The target is the transcriptional regulator WhiB from Actinomycetes.

Target sequence: MDWELAACRDHDPELFFPVTSLGPGSAQLAAAKAVCASCPIQRGCLQWAMDTGQEAGVWGGTSEDDRRAMRRASRVGTAAA

Starting nanobody, numbered sequentially along its chain: QVQLQESGGGLVQAGGSLRLSCAASRSIVSINIINWYRQPPGMQRELVATIIRSGRTTYADSVKGRFTISRDRARNTVYLQMNSLKPEDTGVYYCNAIELGGGSYPREEYWGQGTQVTVSS

Computed backbone of the complex, before any changes:
């Protein structure tokens, strides 16, 4: 993982830790995701967050809720096979 | 470099309580994310609780309402208060700290050696 290429390096870390109780369409969450959308290591960053189980924060363009849903989908698919 | 040392583990009966401590070798003010993980026997390590720099906390569903993560910046220590313990809480508990270099970029990551928690029925 080449973390030195991360697009978020020049941004305040606080931007990437939105309050989870904010309603849908939070401007902070959307802004953090927009930074990740331009990130050349977006996929690798997401994989790292999934592998380490990160709950809080925006990683690889995903929120906590996004990653929780991704984990659930993966386990259901595996169990059904 | 930050060194993390867990303590407070042991054998406890179901329904009991334990408080785990994670002592850091230097100030934890710059640390952005502090986690407790656990590894049950024969299972994958799983995230239990998180406290971020702002003080906001999150918990795994399996421990919500029973466990509380907290920190004491003056003592450079993070705690995990575990109440209403169940045999399924048995495992090795690890403290983990992440220092961000900007955005959510994990510049440095630190792990303790772990402390055993055994909950008997």

None of these binders has been made or tested, so every structure and binding effect is a prediction.

The first round swaps Thr58Tyr in the binder's CDR2, for a predicted gain. Threonine only grazes the target's Glu55 and Glu64, whereas tyrosine lies against Glu55, Ala56 and Glu64 and hydrogen bonds to Glu64. The longer side chain probably helps by offering both a flat packing surface and a hydroxyl suited to an acidic partner. This design becomes the current lead.

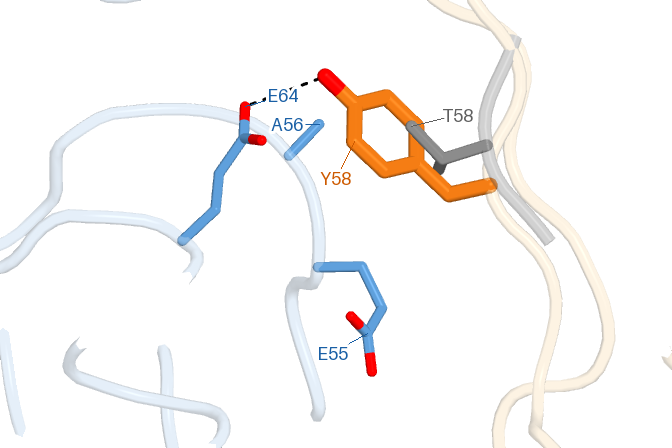
Thr58Tyr beside the target's Glu55, Ala56 and Glu64, with the old side chain gray, the new one orange and target residues blue. In every panel, a dashed line is a polar contact in that particular model; the discussion ignores those that don't recur across predictions.

Gly103Pro, in CDR3, brings a large predicted loss and is set aside. The glycine makes backbone-to-backbone hydrogen bonds with Cys8 and His11 in a target loop; with proline, no reliable binding pose emerges. Proline lacks an amide hydrogen and restricts backbone shape, and either could disrupt this pairing.

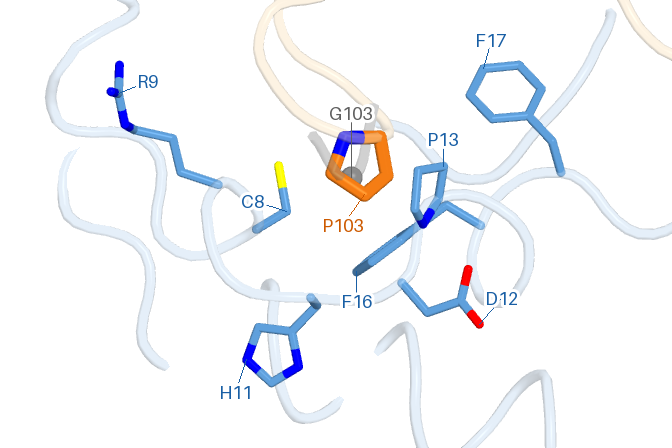
Gly103Pro near the target's Cys8, His11 and Pro13.

With Asn35Gln in CDR1, the binder is predicted to bind worse, so Asn35 stays. Both amides merely brush the target's Gln54. The extra length earns no new interaction, and the contacts do not explain the loss.

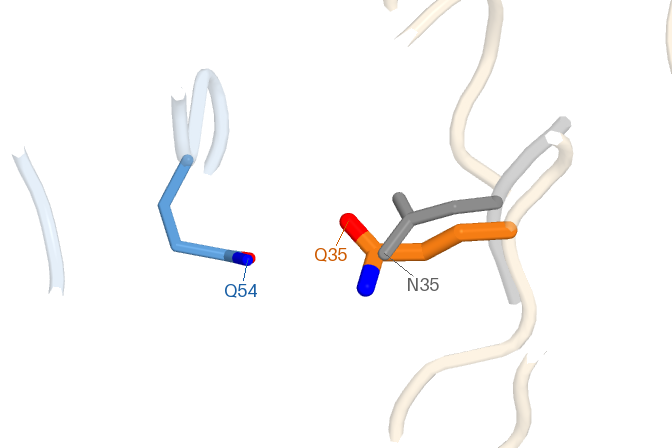
Asn35Gln with the target's Gln54.

Arg53Gln, in CDR2, leaves predicted binding essentially unchanged. Arginine has only a marginal contact with the target's Glu14, and glutamine has no lasting contact at all. Opposite charges seem to contribute little when they meet so loosely. The current lead keeps its arginine.

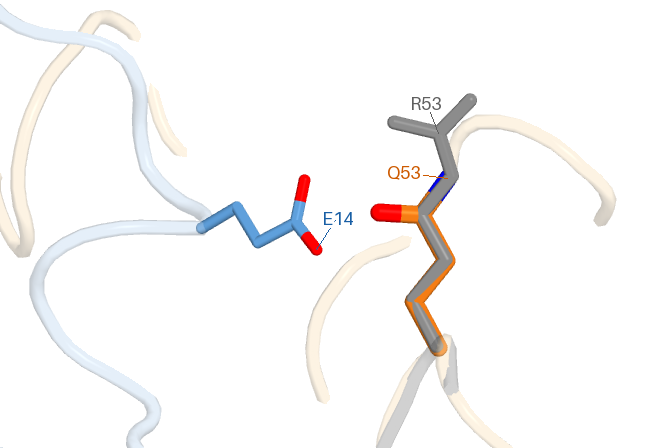
Arg53Gln with the target's Glu14.

The next round tries Gly103Ser, and the result is a predicted loss. Serine gives up the backbone bonds to the target's Cys8 and His11 and finds no stable replacement. Its binder neighbor Ser104 also loses a hydrogen bond to the backbone of target Val58 and its packing on target Trp59, although binder Ile98 now meets target Trp48. Even a small side chain appears to unsettle CDR3, and glycine is retained.

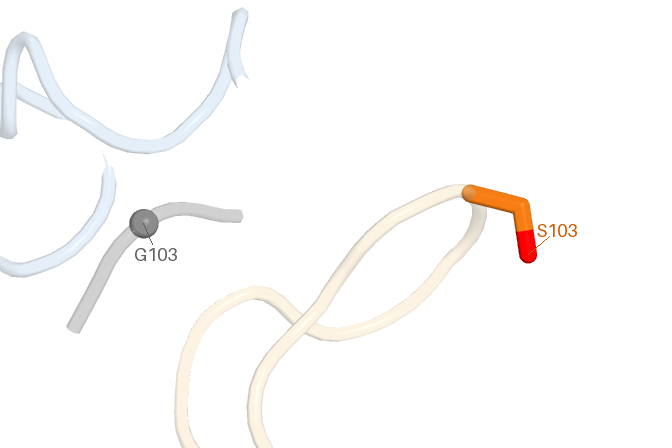
Gly103Ser, with the old binder laid onto the new pose and no target residue near enough to draw.

Gly103Asp is predicted to bind far worse and is dropped. The model cannot place this variant confidently on the target. Aspartate adds bulk and charge where glycine pairs with the backbone of the target's Cys8 and His11, but since neutral serine also loses, charge is unlikely to be the whole cause.

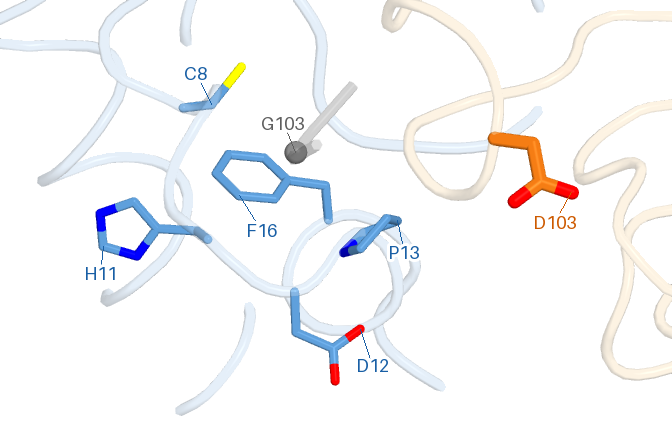
Gly103Asp laid onto the earlier design's pose, near the target's Cys8, His11 and Asp12.

In CDR1, Ile33Arg produces a large predicted loss. Isoleucine rests against the target's Phe17 and Trp59, while the arginine variant has no dependable pose. A compact hydrocarbon suits these aromatic rings, and a long, charged side chain is probably hard to bury between the two proteins. Ile33 remains.

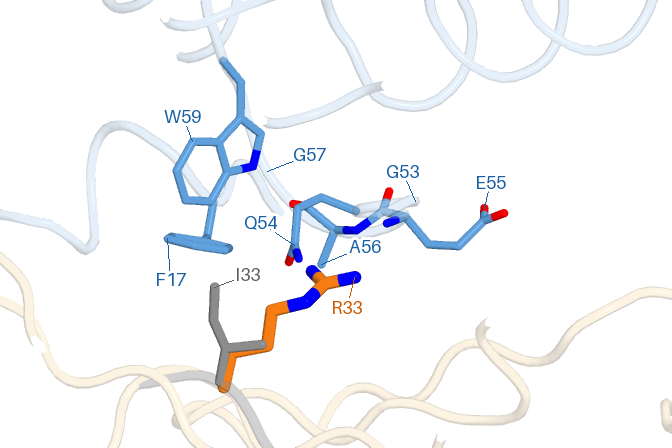
Ile33Arg laid onto the earlier design's pose, by the target's Phe17 and Trp59.

The CDR3 swap Ile98Phe is predicted to bind worse than the current lead and is not kept. Isoleucine lightly touches the target's Trp48 and Gln54, and phenylalanine packs properly against Trp48. The contacts alone would suggest an improvement, so they leave this result unexplained: an added contact need not make a better design.

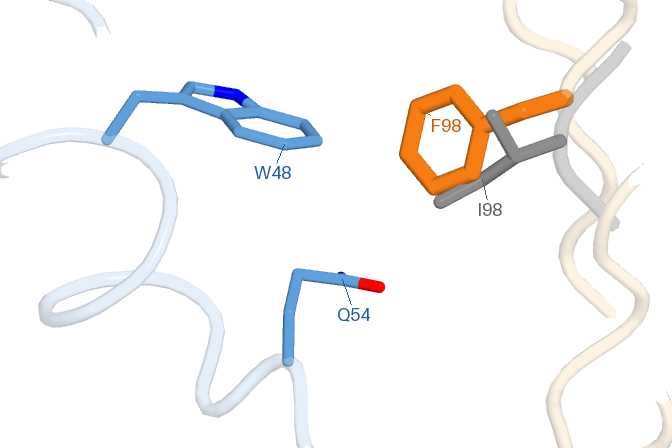
Ile98Phe with the target's Trp48 and Gln54.

A large predicted loss follows from Gly103Trp, which is discarded. Where glycine bonds to the backbone of the target's Cys8 and His11, tryptophan yields no credible complex. Such a close approach of two backbones probably leaves no room for an indole ring.

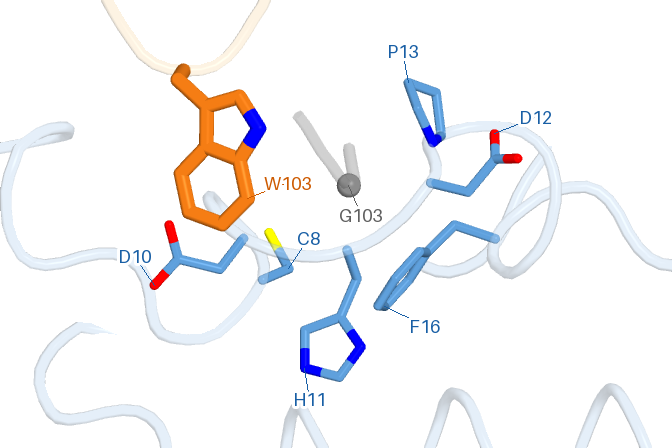
Gly103Trp laid onto the earlier design's pose, near the target's Cys8, His11 and Phe16.

Thr50Phe, in CDR2, is predicted to bind much worse. Threonine only just reaches the target's Ala56, and with phenylalanine the binding pose becomes uncertain. A faint contact need not mean spare space, and the ring may be too large for the gap. The current lead keeps Thr50.

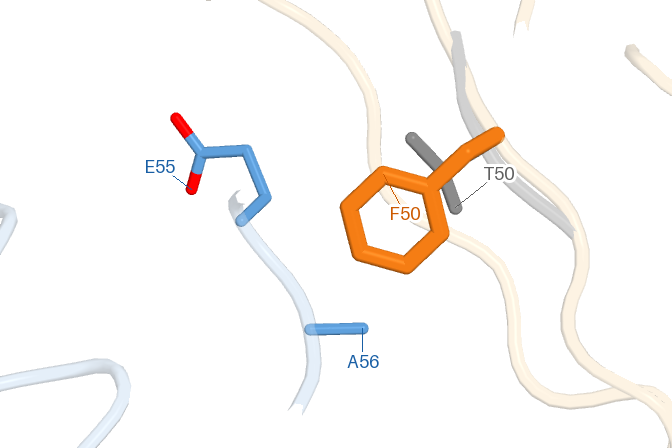
Thr50Phe laid onto the earlier design's pose, beside the target's Glu55 and Ala56.

Also in CDR2, Arg56Lys gives a predicted gain. Both residues form a salt bridge with Glu64 on a target helix, so the charge pairing survives, while elsewhere binder Ser104 stops packing on target Phe16. Lysine's smaller charged tip may fit more easily, but the contacts do not show why it is preferred. Lys56 joins Tyr58 in the current lead.

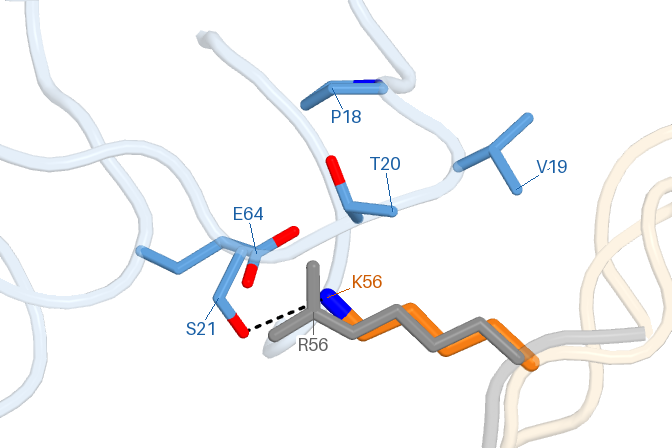
Arg56Lys with the target's Glu64 and the stretch from Pro18 to Ser21.

For Asn35Thr, the outcome is a predicted loss. Threonine forfeits asparagine's slight contact with the target's Gln54, although binder Ile98 gains packing on target Trp48. Since both longer glutamine and branched threonine fare worse, asparagine's particular shape may suit this spot, and it is retained.

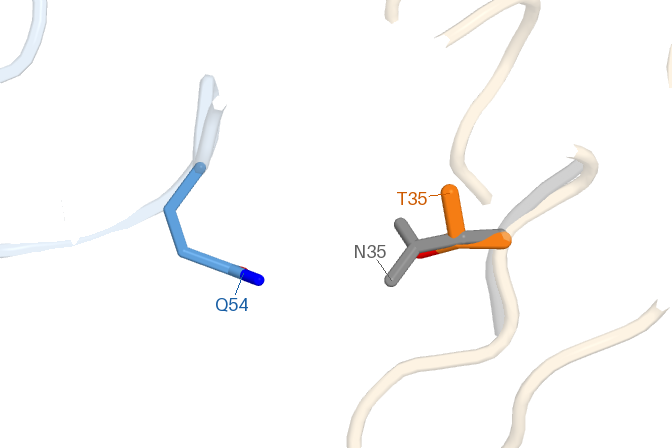
Asn35Thr with the target's Gln54.

Tyr58Asp incurs a large predicted loss, so tyrosine stays. The ring covers the target's Glu55, Ala56 and Glu64, with its hydrogen bond to Glu64, whereas the aspartate variant has no trustworthy pose. The swap removes that packing surface and puts a negative charge near acidic residues, which probably repel it.

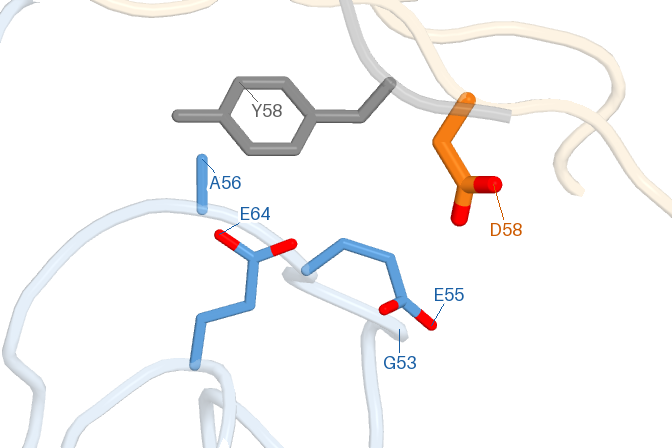
Tyr58Asp among the target's Gly53, Glu55, Ala56 and Glu64.

The binder carrying Ile98Glu is predicted to bind far worse and goes no further. Isoleucine sits at the edge of contact with the target's Trp48 and Gln54; glutamate leaves the model without a convincing complex. Shielding a carboxylate from water beside tryptophan could be costly. Together with the phenylalanine result, this suggests a preference for a nonpolar side chain of moderate size.

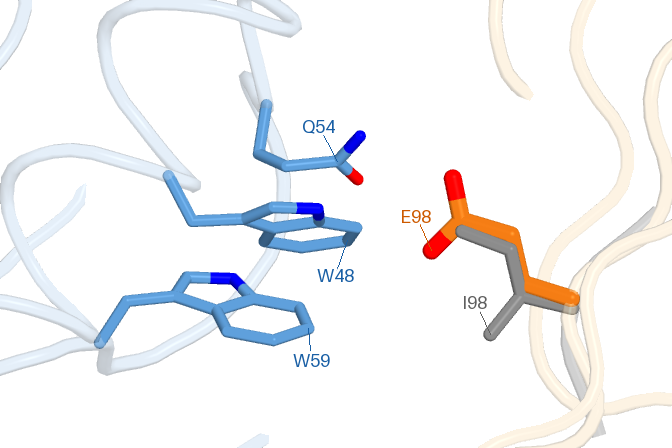
Ile98Glu laid onto the earlier design's pose, near the target's Trp48, Gln54 and Trp59.

Ser104Ile, in CDR3, is predicted to bind better. In the current lead, serine packs on the target's Phe17 and Trp59 and hydrogen bonds to the backbone of Val58. Isoleucine gives up that bond but packs against Phe16 as well as Phe17 and Trp59. Filling this aromatic patch with hydrocarbon apparently outweighs the lost polar contact. The swap is carried forward with Tyr58 and Lys56.

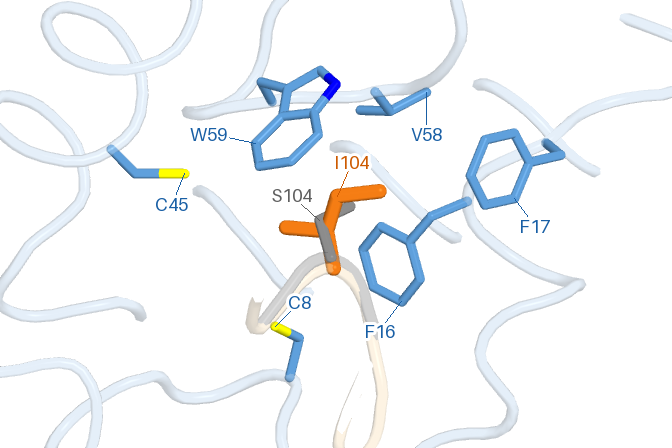
Ser104Ile among the target's Phe16, Phe17, Val58 and Trp59.

Next door, Gly103Phe causes a large predicted loss and is rejected. Glycine's backbone bonds to the target's Cys8 and His11 give way to an uncertain pose. Although position 104 welcomes a larger nonpolar residue, position 103 seems to need the close approach or backbone freedom that glycine allows.

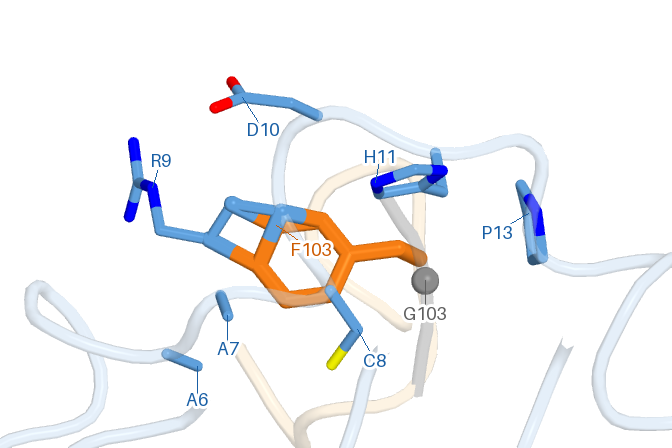
Gly103Phe beside the target's Ala6 to His11 and Pro13.

Gly103Tyr is predicted to bind far worse, leaving the current lead in place. No reliable pose replaces the glycine's pairing with the target's Cys8 and His11. Adding a hydroxyl to the ring offers no rescue, consistent with a position that tolerates side chains poorly whatever their chemistry.

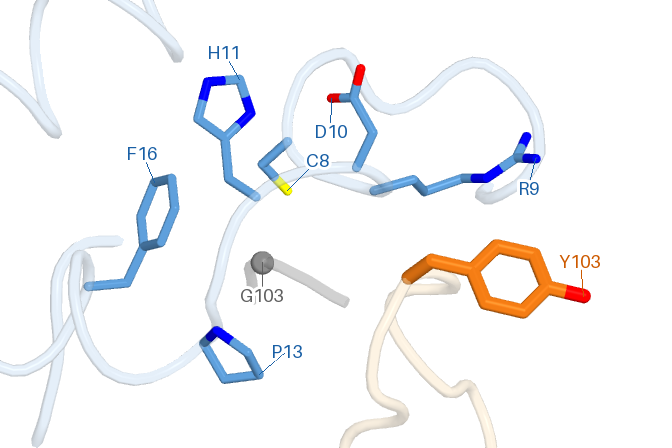
Gly103Tyr laid onto the earlier design's pose, near the target's Cys8, Arg9 and His11.

The best design overall combines Thr58Tyr, Arg56Lys and Ser104Ile. It is predicted to bind far better than the starting nanobody, and its interface is modelled with confidence.

Its sequence is: QVQLQESGGGLVQAGGSLRLSCAASRSIVSINIINWYRQPPGMQRELVATIIRSGKTYYADSVKGRFTISRDRARNTVYLQMNSLKPEDTGVYYCNAIELGGGIYPREEYWGQGTQVTVSS

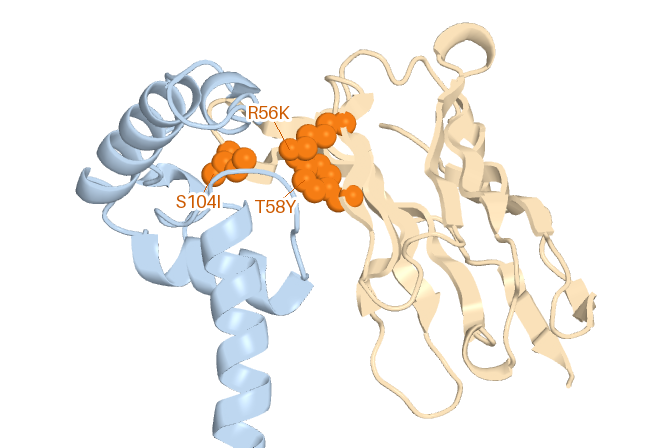
The whole final complex, with the target pale blue, the binder pale orange and side chains that differ from the start as orange spheres.

Against WhiB, the predictions favor nonpolar side chains on the target's aromatic patch: binder Ile104 against Phe16, Phe17 and Trp59, and binder Ile33 against Phe17 and Trp59. They favor glycine at binder position 103, where the backbone pairs with target Cys8 and His11. Around the target's acidic Glu55 and Glu64, they favor tyrosine at position 58 for packing and hydrogen bonding, and lysine at position 56 for a salt bridge.

Other modelled contacts support the interface, though no swap probes them. Binder Ile52 and Leu100 pack on target Phe17, binder Tyr105 on target Trp3 and Arg9, and binder Pro106 on target Trp3, Trp48 and Trp59. From the framework, Tyr37 hydrogen bonds to target Thr52 and Gln54, Leu47 rests on target Glu55, and Asp61 forms a salt bridge with target Arg68, which also lies near the like charge of binder Lys64.

On the binder, the predictions argue against replacing Gly103, placing arginine at 33 or an acid at 58 or 98, and forcing phenylalanine into 50 or 98. Light contact is a poor guide to which positions can change: Arg53 can become glutamine with little predicted effect, but Asn35, Thr50 and Ile98 are each favored over every replacement tried.